# Nanobody mutations at the interface with a Streptomyces CUB domain-containing protein

The target was a CUB domain-containing protein from Streptomyces.

Target sequence, possibly a single domain of the protein: MTATAAKTTAVKCKGGCGRTLTSAKSIALGYGPTCARKAGITPAPKKPAPTYRMWKERCGWCVQTEDGRGYYGLAYVSALAFADRFERQGLRRAVGLAT

Starting nanobody, numbered sequentially along the chain: QVQLVESGGGLVQAGGSLRLSCAASGFTSFGALRAWYRQAPGKEREWVAAINDVDSAPRYADSVKGRFTISRDNAKNTVYLQMNSLKPEDTAVYYCNVREWRDSYGYTDYWGQGTQVTVSA

Modelled complex:
Amino acid sequence: MTATAAKTTAVKCKGGCGRTLTSAKSIALGYGPTCARKAGITPAPKKPAPTYRMWKERCGWCVQTEDGRGYYGLAYVSALAFADRFERQGLRRAVGLAT
Amino acid sequence: QVQLVESGGGLVQAGGSLRLSCAASGFTSFGALRAWYRQAPGKEREWVAAINDVDSAPRYADSVKGRFTISRDNAKNTVYLQMNSLKPEDTAVYYCNVREWRDSYGYTDYWGQGTQVTVSA
Repeated sequence: MTATAAKTTAVKCKGGCGRTLTSAKSIALGYGPTCARKAGITPAPKKPAPTYRMWKERCGWCVQTEDGRGYYGLAYVSALAFADRFERQGLRRAVGLAT
Repeated sequence: QVQLVESGGGLVQAGGSLRLSCAASGFTSFGALRAWYRQAPGKEREWVAAINDVDSAPRYADSVKGRFTISRDNAKNTVYLQMNSLKPEDTAVYYCNVREWRDSYGYTDYWGQGTQVTVSA
């Protein structure tokens, strides 16, 4: 199989320290906490807990997580299985979002 | 750079068969969805078939179900569309589509240049 994992987000700190940023907070800022404090950079408002969404298109059911995992053209039961898995991982279903 | 190359189109008599291929390169993320769309002159582009890289469950538009088969070869990063029992109504430019999922509910759709399929009566 050529596809083995969902995309993850990792960003290098812009402050020149070379640190890889892995938290959502640091990634949103582009700086680690120490570099942000020294630069006087205020974090953006906290993002809510990660979510996922599930919707239907002509090709079938789709699910997408906020962190860039996505599946398209699923049977309904498969989409529900992904939703259950995501909820066990701590994601909540996005309600009322249209994207 | 992301590239999609369709091939296999041509002229065929009704009842005939063609096999389309779509070779993909340059993708940087896992989970890309593969699909075929088609567009006849004067009509909107319509979805034909899709296959995902998770459960490998192919999906088809009603107009092609039972006649077309989508498949993929992950080693070659290539998606195929076997088209049997072709009808003049199948005449269209066929496009390969790949959707690459992104953070924050984003995605990017990539399209090939298209390959012409013409089915004569």

All structures and binding effects here are model predictions, and experiments might show otherwise.

## CDR3 and CDR1 side chains

The first mutant, p.Asp103Asn/p.Tyr105Gln, altered two CDR3 residues. Their contacts were unknown because the starting nanobody, the initial parent sequence, could not be placed reliably on the target. The mutant was a poorer predicted binder. Its placement was also uncertain, so the result could not be traced to the lost charge or the lost aromatic ring.

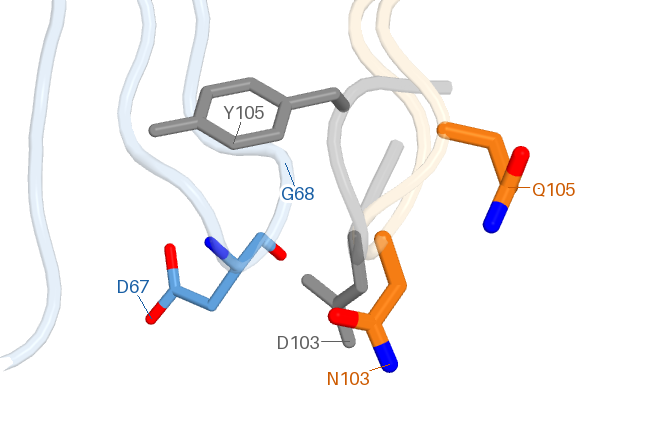
Close-up of p.Asp103Asn/p.Tyr105Gln near target Asp67 and Gly68, with the old binder laid onto the new pose and old side chains gray, new ones orange and target residues blue. These views use one predicted model apiece and draw its polar contacts as dashes; the text goes by what most predictions agree on, which may be fewer bonds.

The mutation p.Tyr107Trp enlarged another CDR3 aromatic residue with no established contacts. It was computed to be unfavorable. The binding mode remained unresolved, leaving only a tentative suggestion that added bulk was unwelcome here.

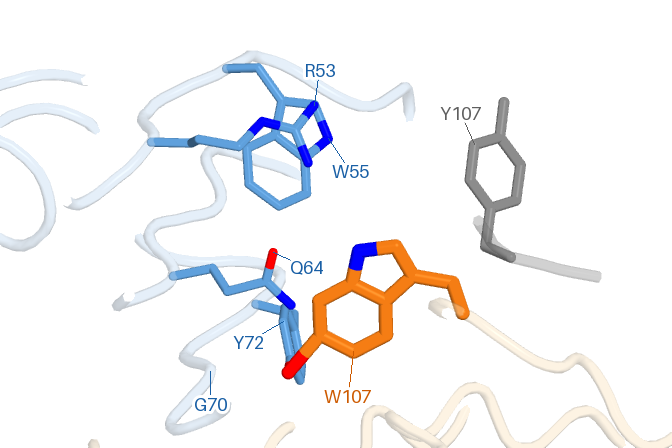
Close-up of p.Tyr107Trp with target Arg53, Trp55, Gln64, Gly70 and Tyr72.

In p.Leu33Tyr/p.Ser104Arg, a CDR1 leucine became aromatic and a CDR3 serine became long and positively charged. Neither original residue had a known partner. Predicted binding was about the same, the position on the target stayed uncertain, and the parent sequence was kept.

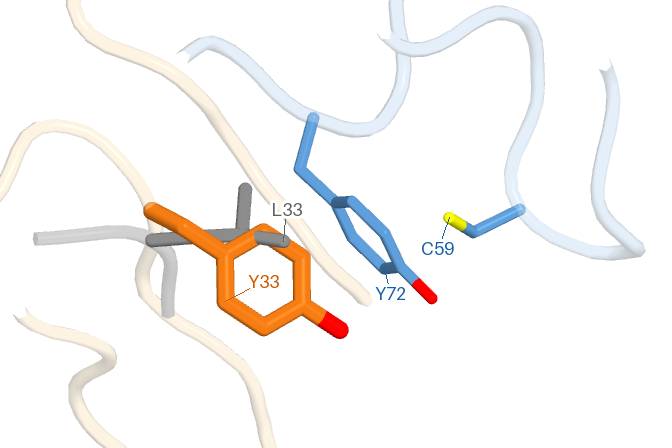
Close-up of p.Leu33Tyr with target Cys59 and Tyr72.

Next, p.Leu33Tyr was made alone, again with no known contacts for the leucine. It was computed to be roughly neutral and was not retained. The new ring lay against target Tyr72, but this aromatic pairing apparently offered no net advantage.

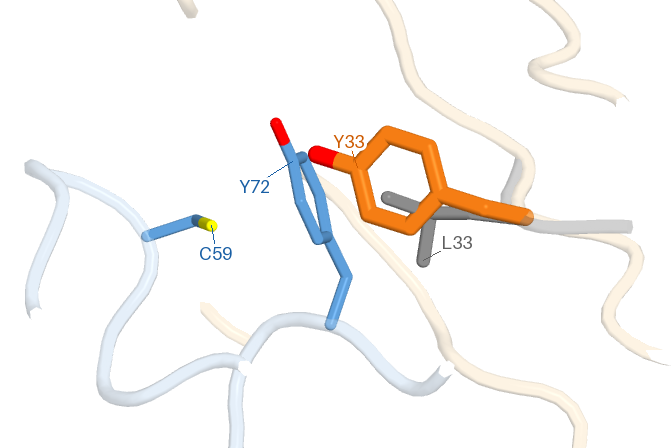
Close-up of p.Leu33Tyr with target Cys59 and Tyr72, the old binder laid onto the new pose.

The mutation p.Tyr107Ser replaced the CDR3 tyrosine, whose partners were still undefined, with a small polar residue. This mutant was a better predicted binder and became the parent sequence. The nanobody now had a defined position, although Ser107 itself made no consistent contact with the target. Given the result with tryptophan, removing bulk may have let the rest of the loop settle against the surface.

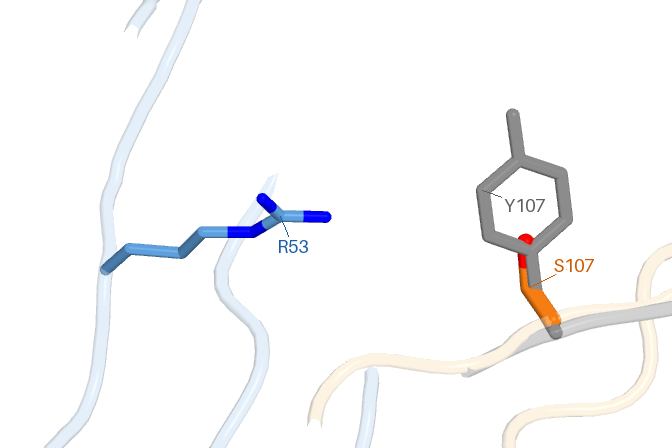
Close-up of p.Tyr107Ser with target Arg53.

## CDR2 and CDR3 contacts

Val54 in CDR2 rested against target Tyr71, in a strand, and Phe82, in a helix. Its replacement in p.Val54Phe gave a predicted loss, and the complex was no longer modelled with confidence. Phenylalanine preserved the hydrophobic character, so its shape may have suited this patch less well in that parent sequence.

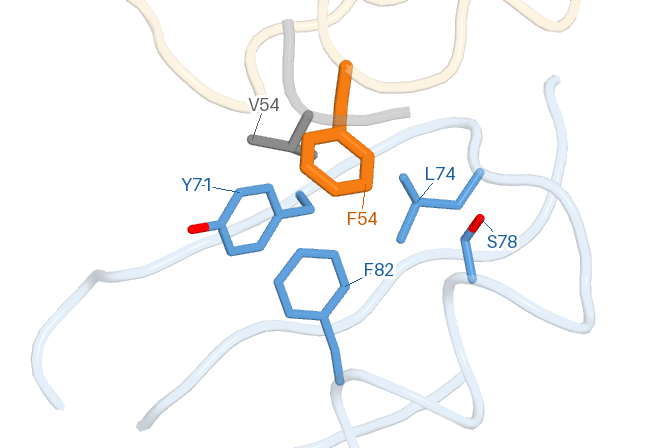
Close-up of p.Val54Phe with target Tyr71, Leu74, Ser78 and Phe82.

The mutant p.Val54Ala/p.Ser104Gly shortened the same valine and removed the side chain of CDR3 Ser104, whose backbone was hydrogen-bonded to that of target Glu66. The result was a large predicted loss, with no dependable binding mode. Alanine would cover less of the aromatic patch and glycine could loosen the loop, but the two effects were not separated.

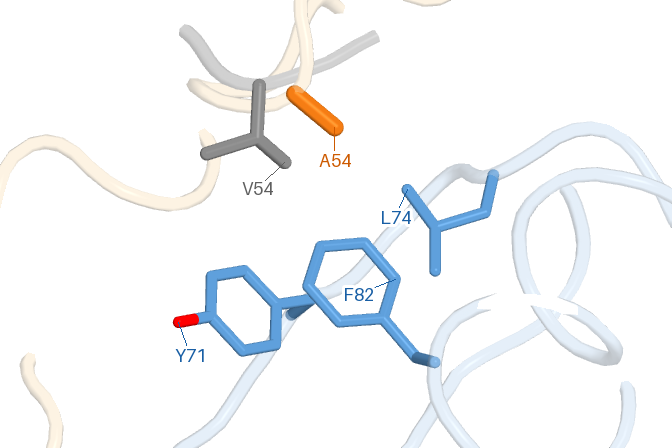
Close-up of p.Val54Ala with target Tyr71, Leu74 and Phe82, the mutant laid onto the earlier design's pose.

Both mutations in p.Trp101Glu/p.Asp103Glu lay in CDR3. Trp101 had contacted target Trp55, Gln64 and the stretch from Arg69 to Tyr72, and had hydrogen-bonded to the Gly70 backbone. Asp103 had lain against target Asp67. The pair was computed to be unfavorable, and the new contacts could not be assigned. Putting a charge on a partly aromatic surface, or extending an acid beside target Asp67, could have been responsible.

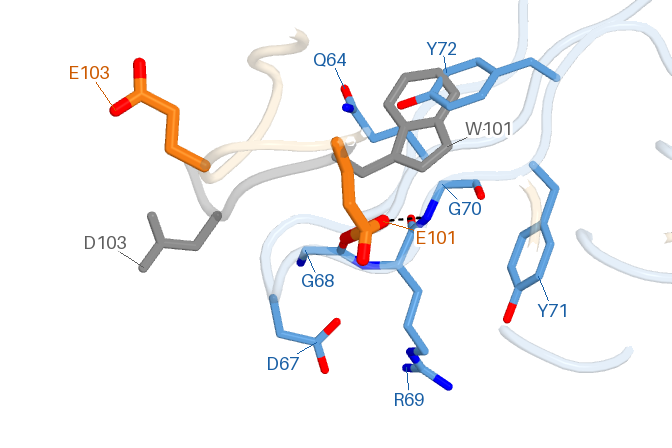
Close-up of p.Trp101Glu/p.Asp103Glu with target Gln64 and Asp67 through Tyr72.

The mutant p.Asp55Ser/p.Arg99Thr exchanged two charged residues for short neutral ones. In CDR2, Asp55 had hydrogen-bonded to target Ser78 and the Ala75 backbone. In CDR3, Arg99 had formed a salt bridge with target Glu57 and leaned on Tyr72. The mutant was a far poorer predicted binder and could not be positioned reliably. Threonine cannot form that salt bridge and serine may not reach aspartate's partners, so either mutation could have removed an anchor.

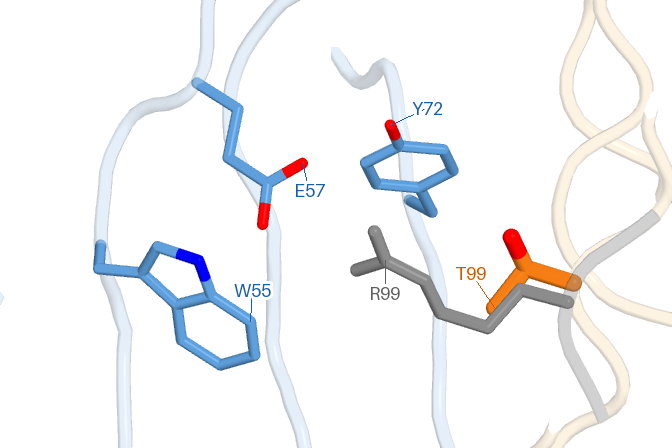
Close-up of p.Arg99Thr with target Trp55, Glu57 and Tyr72, the mutant laid onto the earlier design's pose.

## The CDR3 loop

The single mutation p.Asp103Pro put a rigid, uncharged residue in place of the aspartate that contacted target Asp67. A predicted loss followed. Pro103 only grazed target Glu66, Asp67 and Gly68, and binder Trp101 lost its contact with target Tyr71. The proline may have imposed a loop shape that fitted poorly with tryptophan at position 101.

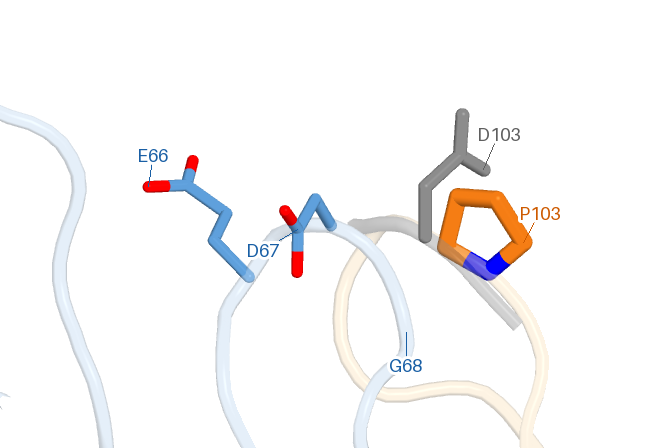
Close-up of p.Asp103Pro with target Glu66, Asp67 and Gly68.

In p.Glu100Gln, the charge was removed from a CDR3 residue that had no persistent contact with the target. This was computed to be unfavorable, and the binding mode became uncertain. Direct contacts did not explain the result, although Glu100 might have supported the loop's conformation.

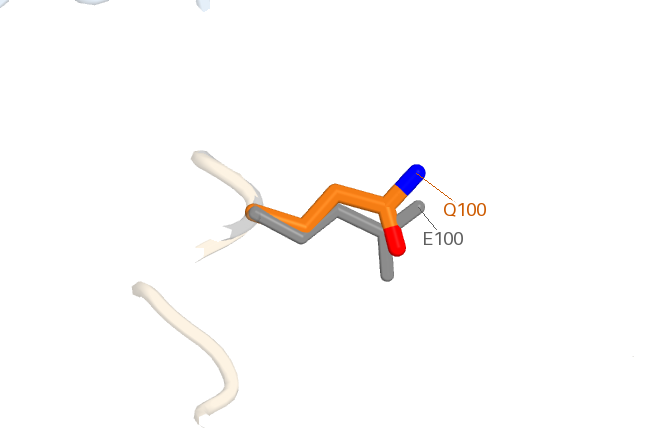
Close-up of p.Glu100Gln, with no target residue near enough to be drawn.

The mutant p.Trp101Pro/p.Asp103Pro replaced both the tryptophan spread over target Trp55, Gln64 and Arg69 through Tyr72 and the aspartate beside target Asp67. It produced a large predicted gain and became the parent sequence. Pro101 covered a smaller area, comprising target Gln64, Gly70 and Tyr72, and lacked the hydrogen bond to Gly70. Pro103 sat against target Asp67 and Gly68.

Contacts also appeared in the other loops. Binder Gly31 formed a backbone-to-backbone hydrogen bond with target Tyr72, binder Leu33 reached target Cys59, and binder Val54 reached target Leu74. A compact, stiffened CDR3 may have allowed the whole nanobody to seat more closely. Since Pro103 alone had given a predicted loss, the change at position 101 mattered, but whether it would have sufficed by itself was not tested.

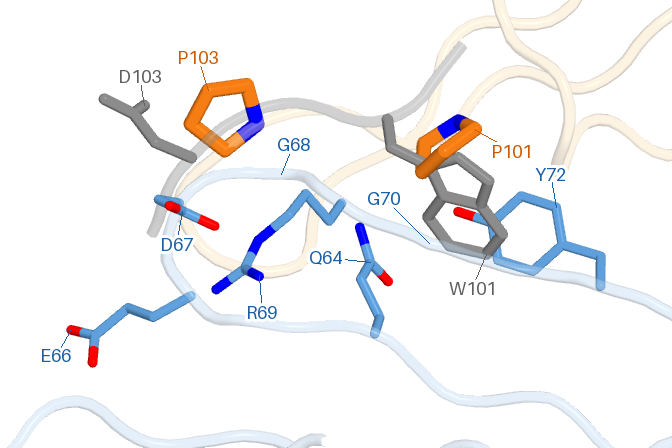
Close-up of p.Trp101Pro/p.Asp103Pro with target Gln64, Glu66 through Gly70, and Tyr72.

The mutant p.Pro101Leu/p.Tyr105Trp enlarged two CDR3 residues. Pro101 had touched target Gln64, Gly70 and Tyr72. Tyr105 had nestled between target Thr51 to Arg53 and Gln64 to Glu66, hydrogen-bonding to Thr51 and to the backbones of Thr51 and Tyr52. The combination was computed to be strongly unfavorable. Both new residues kept the same neighbors, but Trp105 made none of those hydrogen bonds. Target Tyr72 also lost its backbone bond with binder Gly31 and its contact with binder Ser107. Loss of the tyrosine hydroxyl, loss of proline's rigidity, or both probably contributed.

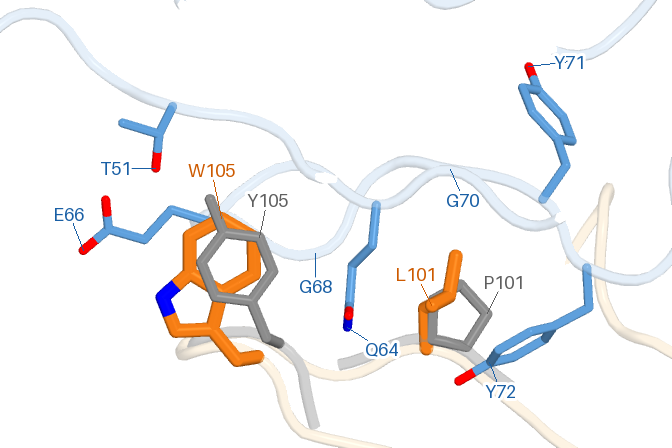
Close-up of p.Pro101Leu/p.Tyr105Trp with target Thr51, Gln64, Glu66, Gly68 and Gly70 through Tyr72.

## CDR2 and the neighboring loops

The mutation p.Val54Trp placed a large ring where valine now touched target Leu74 and Phe82. Predicted binding was essentially unchanged, and valine was kept. Trp54 contacted Phe82 but not Leu74. Its tolerance here argued against a simple size limit as the reason for the earlier phenylalanine result, although the parent sequences differed.

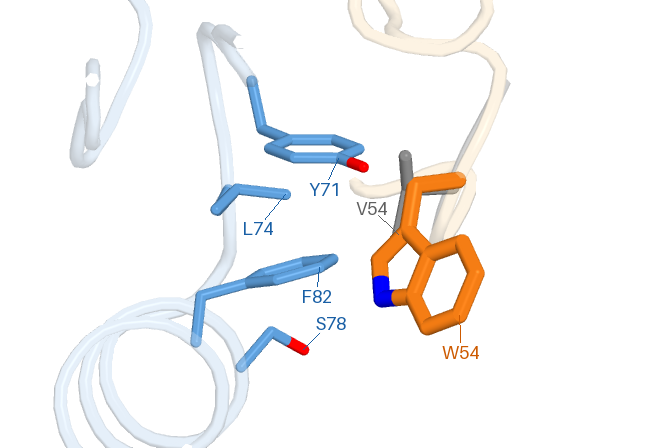
Close-up of p.Val54Trp with target Tyr71, Leu74, Ser78 and Phe82.

In p.Arg59Thr, the residue replaced was a CDR2 arginine that lay against target Cys59 and hydrogen-bonded to the Leu74 backbone. The mutation brought neither a clear predicted gain nor a loss and was not carried forward. Thr59 still touched target Cys59 and bonded to that residue's backbone instead. One hydrogen bond may have compensated for the other, suggesting that the positive charge was dispensable.

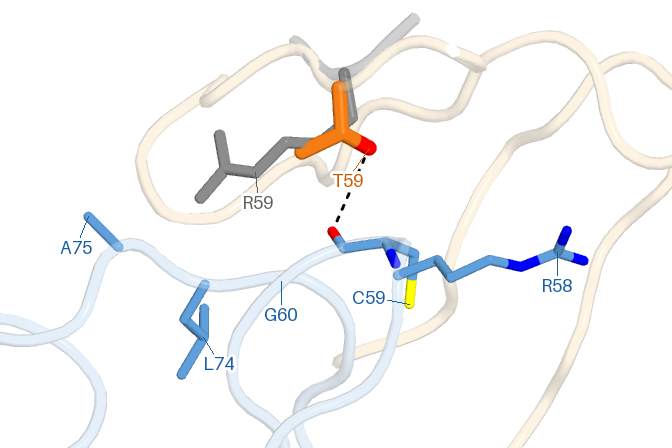
Close-up of p.Arg59Thr with target Arg58, Cys59, Gly60, Leu74 and Ala75.

The mutant p.Pro101Gln/p.Tyr105Gln put flexible amides at two CDR3 sites, replacing the proline on target Gln64, Gly70 and Tyr72 and the tyrosine bonded to target Thr51 and Tyr52. It was a much poorer predicted binder, without a trustworthy placement. Glutamine offers neither proline's backbone constraint nor tyrosine's flat surface, but the two positions had again been changed together and could not be weighed separately.

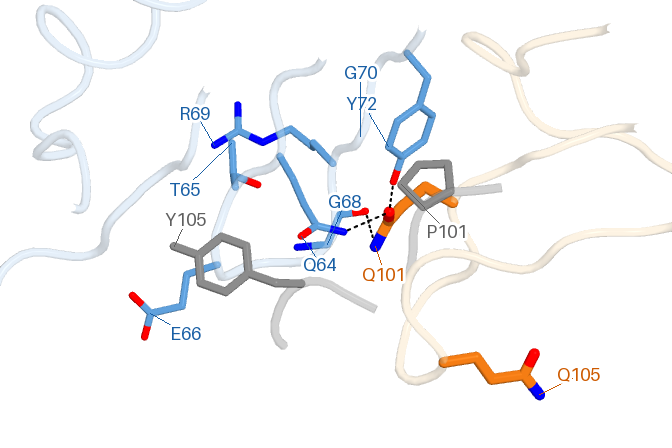
Close-up of p.Pro101Gln/p.Tyr105Gln with target Gln64 through Glu66, Gly68 through Gly70, and Tyr72.

Two short side chains were lengthened in p.Asp55Gln/p.Ser107Met. Asp55 in CDR2 had touched target Leu74 and hydrogen-bonded to Ser78 and the Ala75 backbone, while Ser107 in CDR3 had rested on target Tyr72. The outcome was a predicted loss. Gln55 held no stable contact, whereas Met107 touched target Trp55 and Tyr72, and binder Pro101 gained target Gly68 and Arg69. However, binder Val54 and Arg59 lost their interactions with target Leu74, and the bond between binder Gly31 and target Tyr72 disappeared. The nanobody may have tilted away on its CDR2 side, through loss of the aspartate, added bulk at position 107, or both.

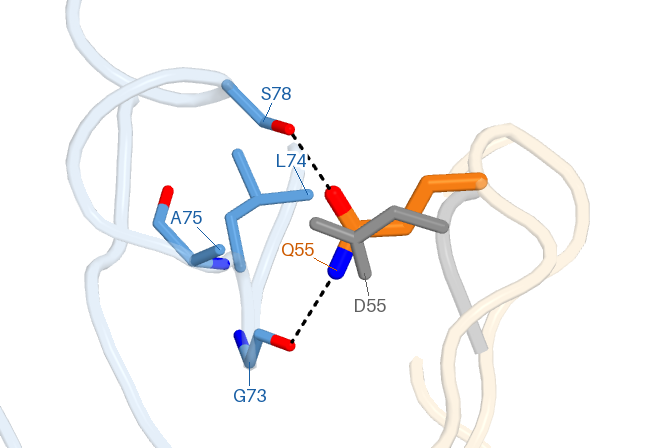
Close-up of p.Asp55Gln with target Gly73, Leu74, Ala75 and Ser78.

The mutation p.Phe30Glu introduced an acid in CDR1, where phenylalanine had only brushed target Tyr71. It was computed to be favorable and was retained. Glu30 made the same marginal contact, so the contacts did not account for the gain. A polar residue may simply have suited this peripheral position better.

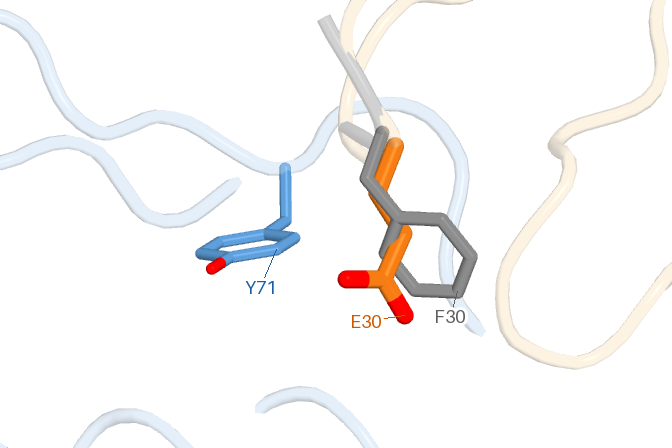
Close-up of p.Phe30Glu with target Tyr71.

## The assembled interface

The best design carried p.Phe30Glu/p.Trp101Pro/p.Asp103Pro/p.Tyr107Ser. It was a far better predicted binder than the starting nanobody, although its interface was modelled with only moderate confidence.

Final sequence: QVQLVESGGGLVQAGGSLRLSCAASGFTSEGALRAWYRQAPGKEREWVAAINDVDSAPRYADSVKGRFTISRDNAKNTVYLQMNSLKPEDTAVYYCNVREPRPSYGSTDYWGQGTQVTVSA

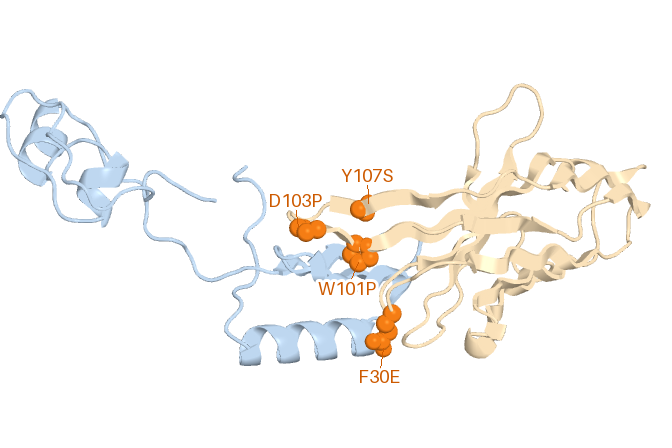
The whole final complex, with the target pale blue, the binder pale orange and side chains that differ from the start shown as orange spheres.

The modelled interface centered on target Tyr72, which met binder Leu33, Arg99, Pro101 and Ser107 and hydrogen-bonded to the backbones of binder Gly31 and Gly106. The CDR3 backbone also bonded to target Gln64 and Glu66 through Arg102 and Ser104, respectively. On the CDR2 side, binder Asn52 bonded to the target Gly73 backbone, while framework Trp47 lay against target Arg58.

The predictions favored a compact, constrained CDR3, with prolines together at 101 and 103, a small residue at 107, and Glu100 preserved. They also supported keeping Tyr105 for its ring and its bonds to target Thr51 and Tyr52, Arg99 opposite target Glu57, and Asp55 beside target Ala75 and Ser78, although those three were only changed alongside other residues. Valine suited binder position 54, facing target Tyr71, Leu74 and Phe82, and glutamate was preferred to phenylalanine at position 30. Binder positions 33 and 59 tolerated the alternatives tried.

The predictions argued against bulk at binder position 107, phenylalanine at 54, Pro103 alongside Trp101, and combinations that removed the polar anchors or replaced Pro101 and Tyr105 together. Overall, they favored side chains that let all three loops sit against the target and keep their hydrogen bonds, even when a larger residue would have touched more of its surface.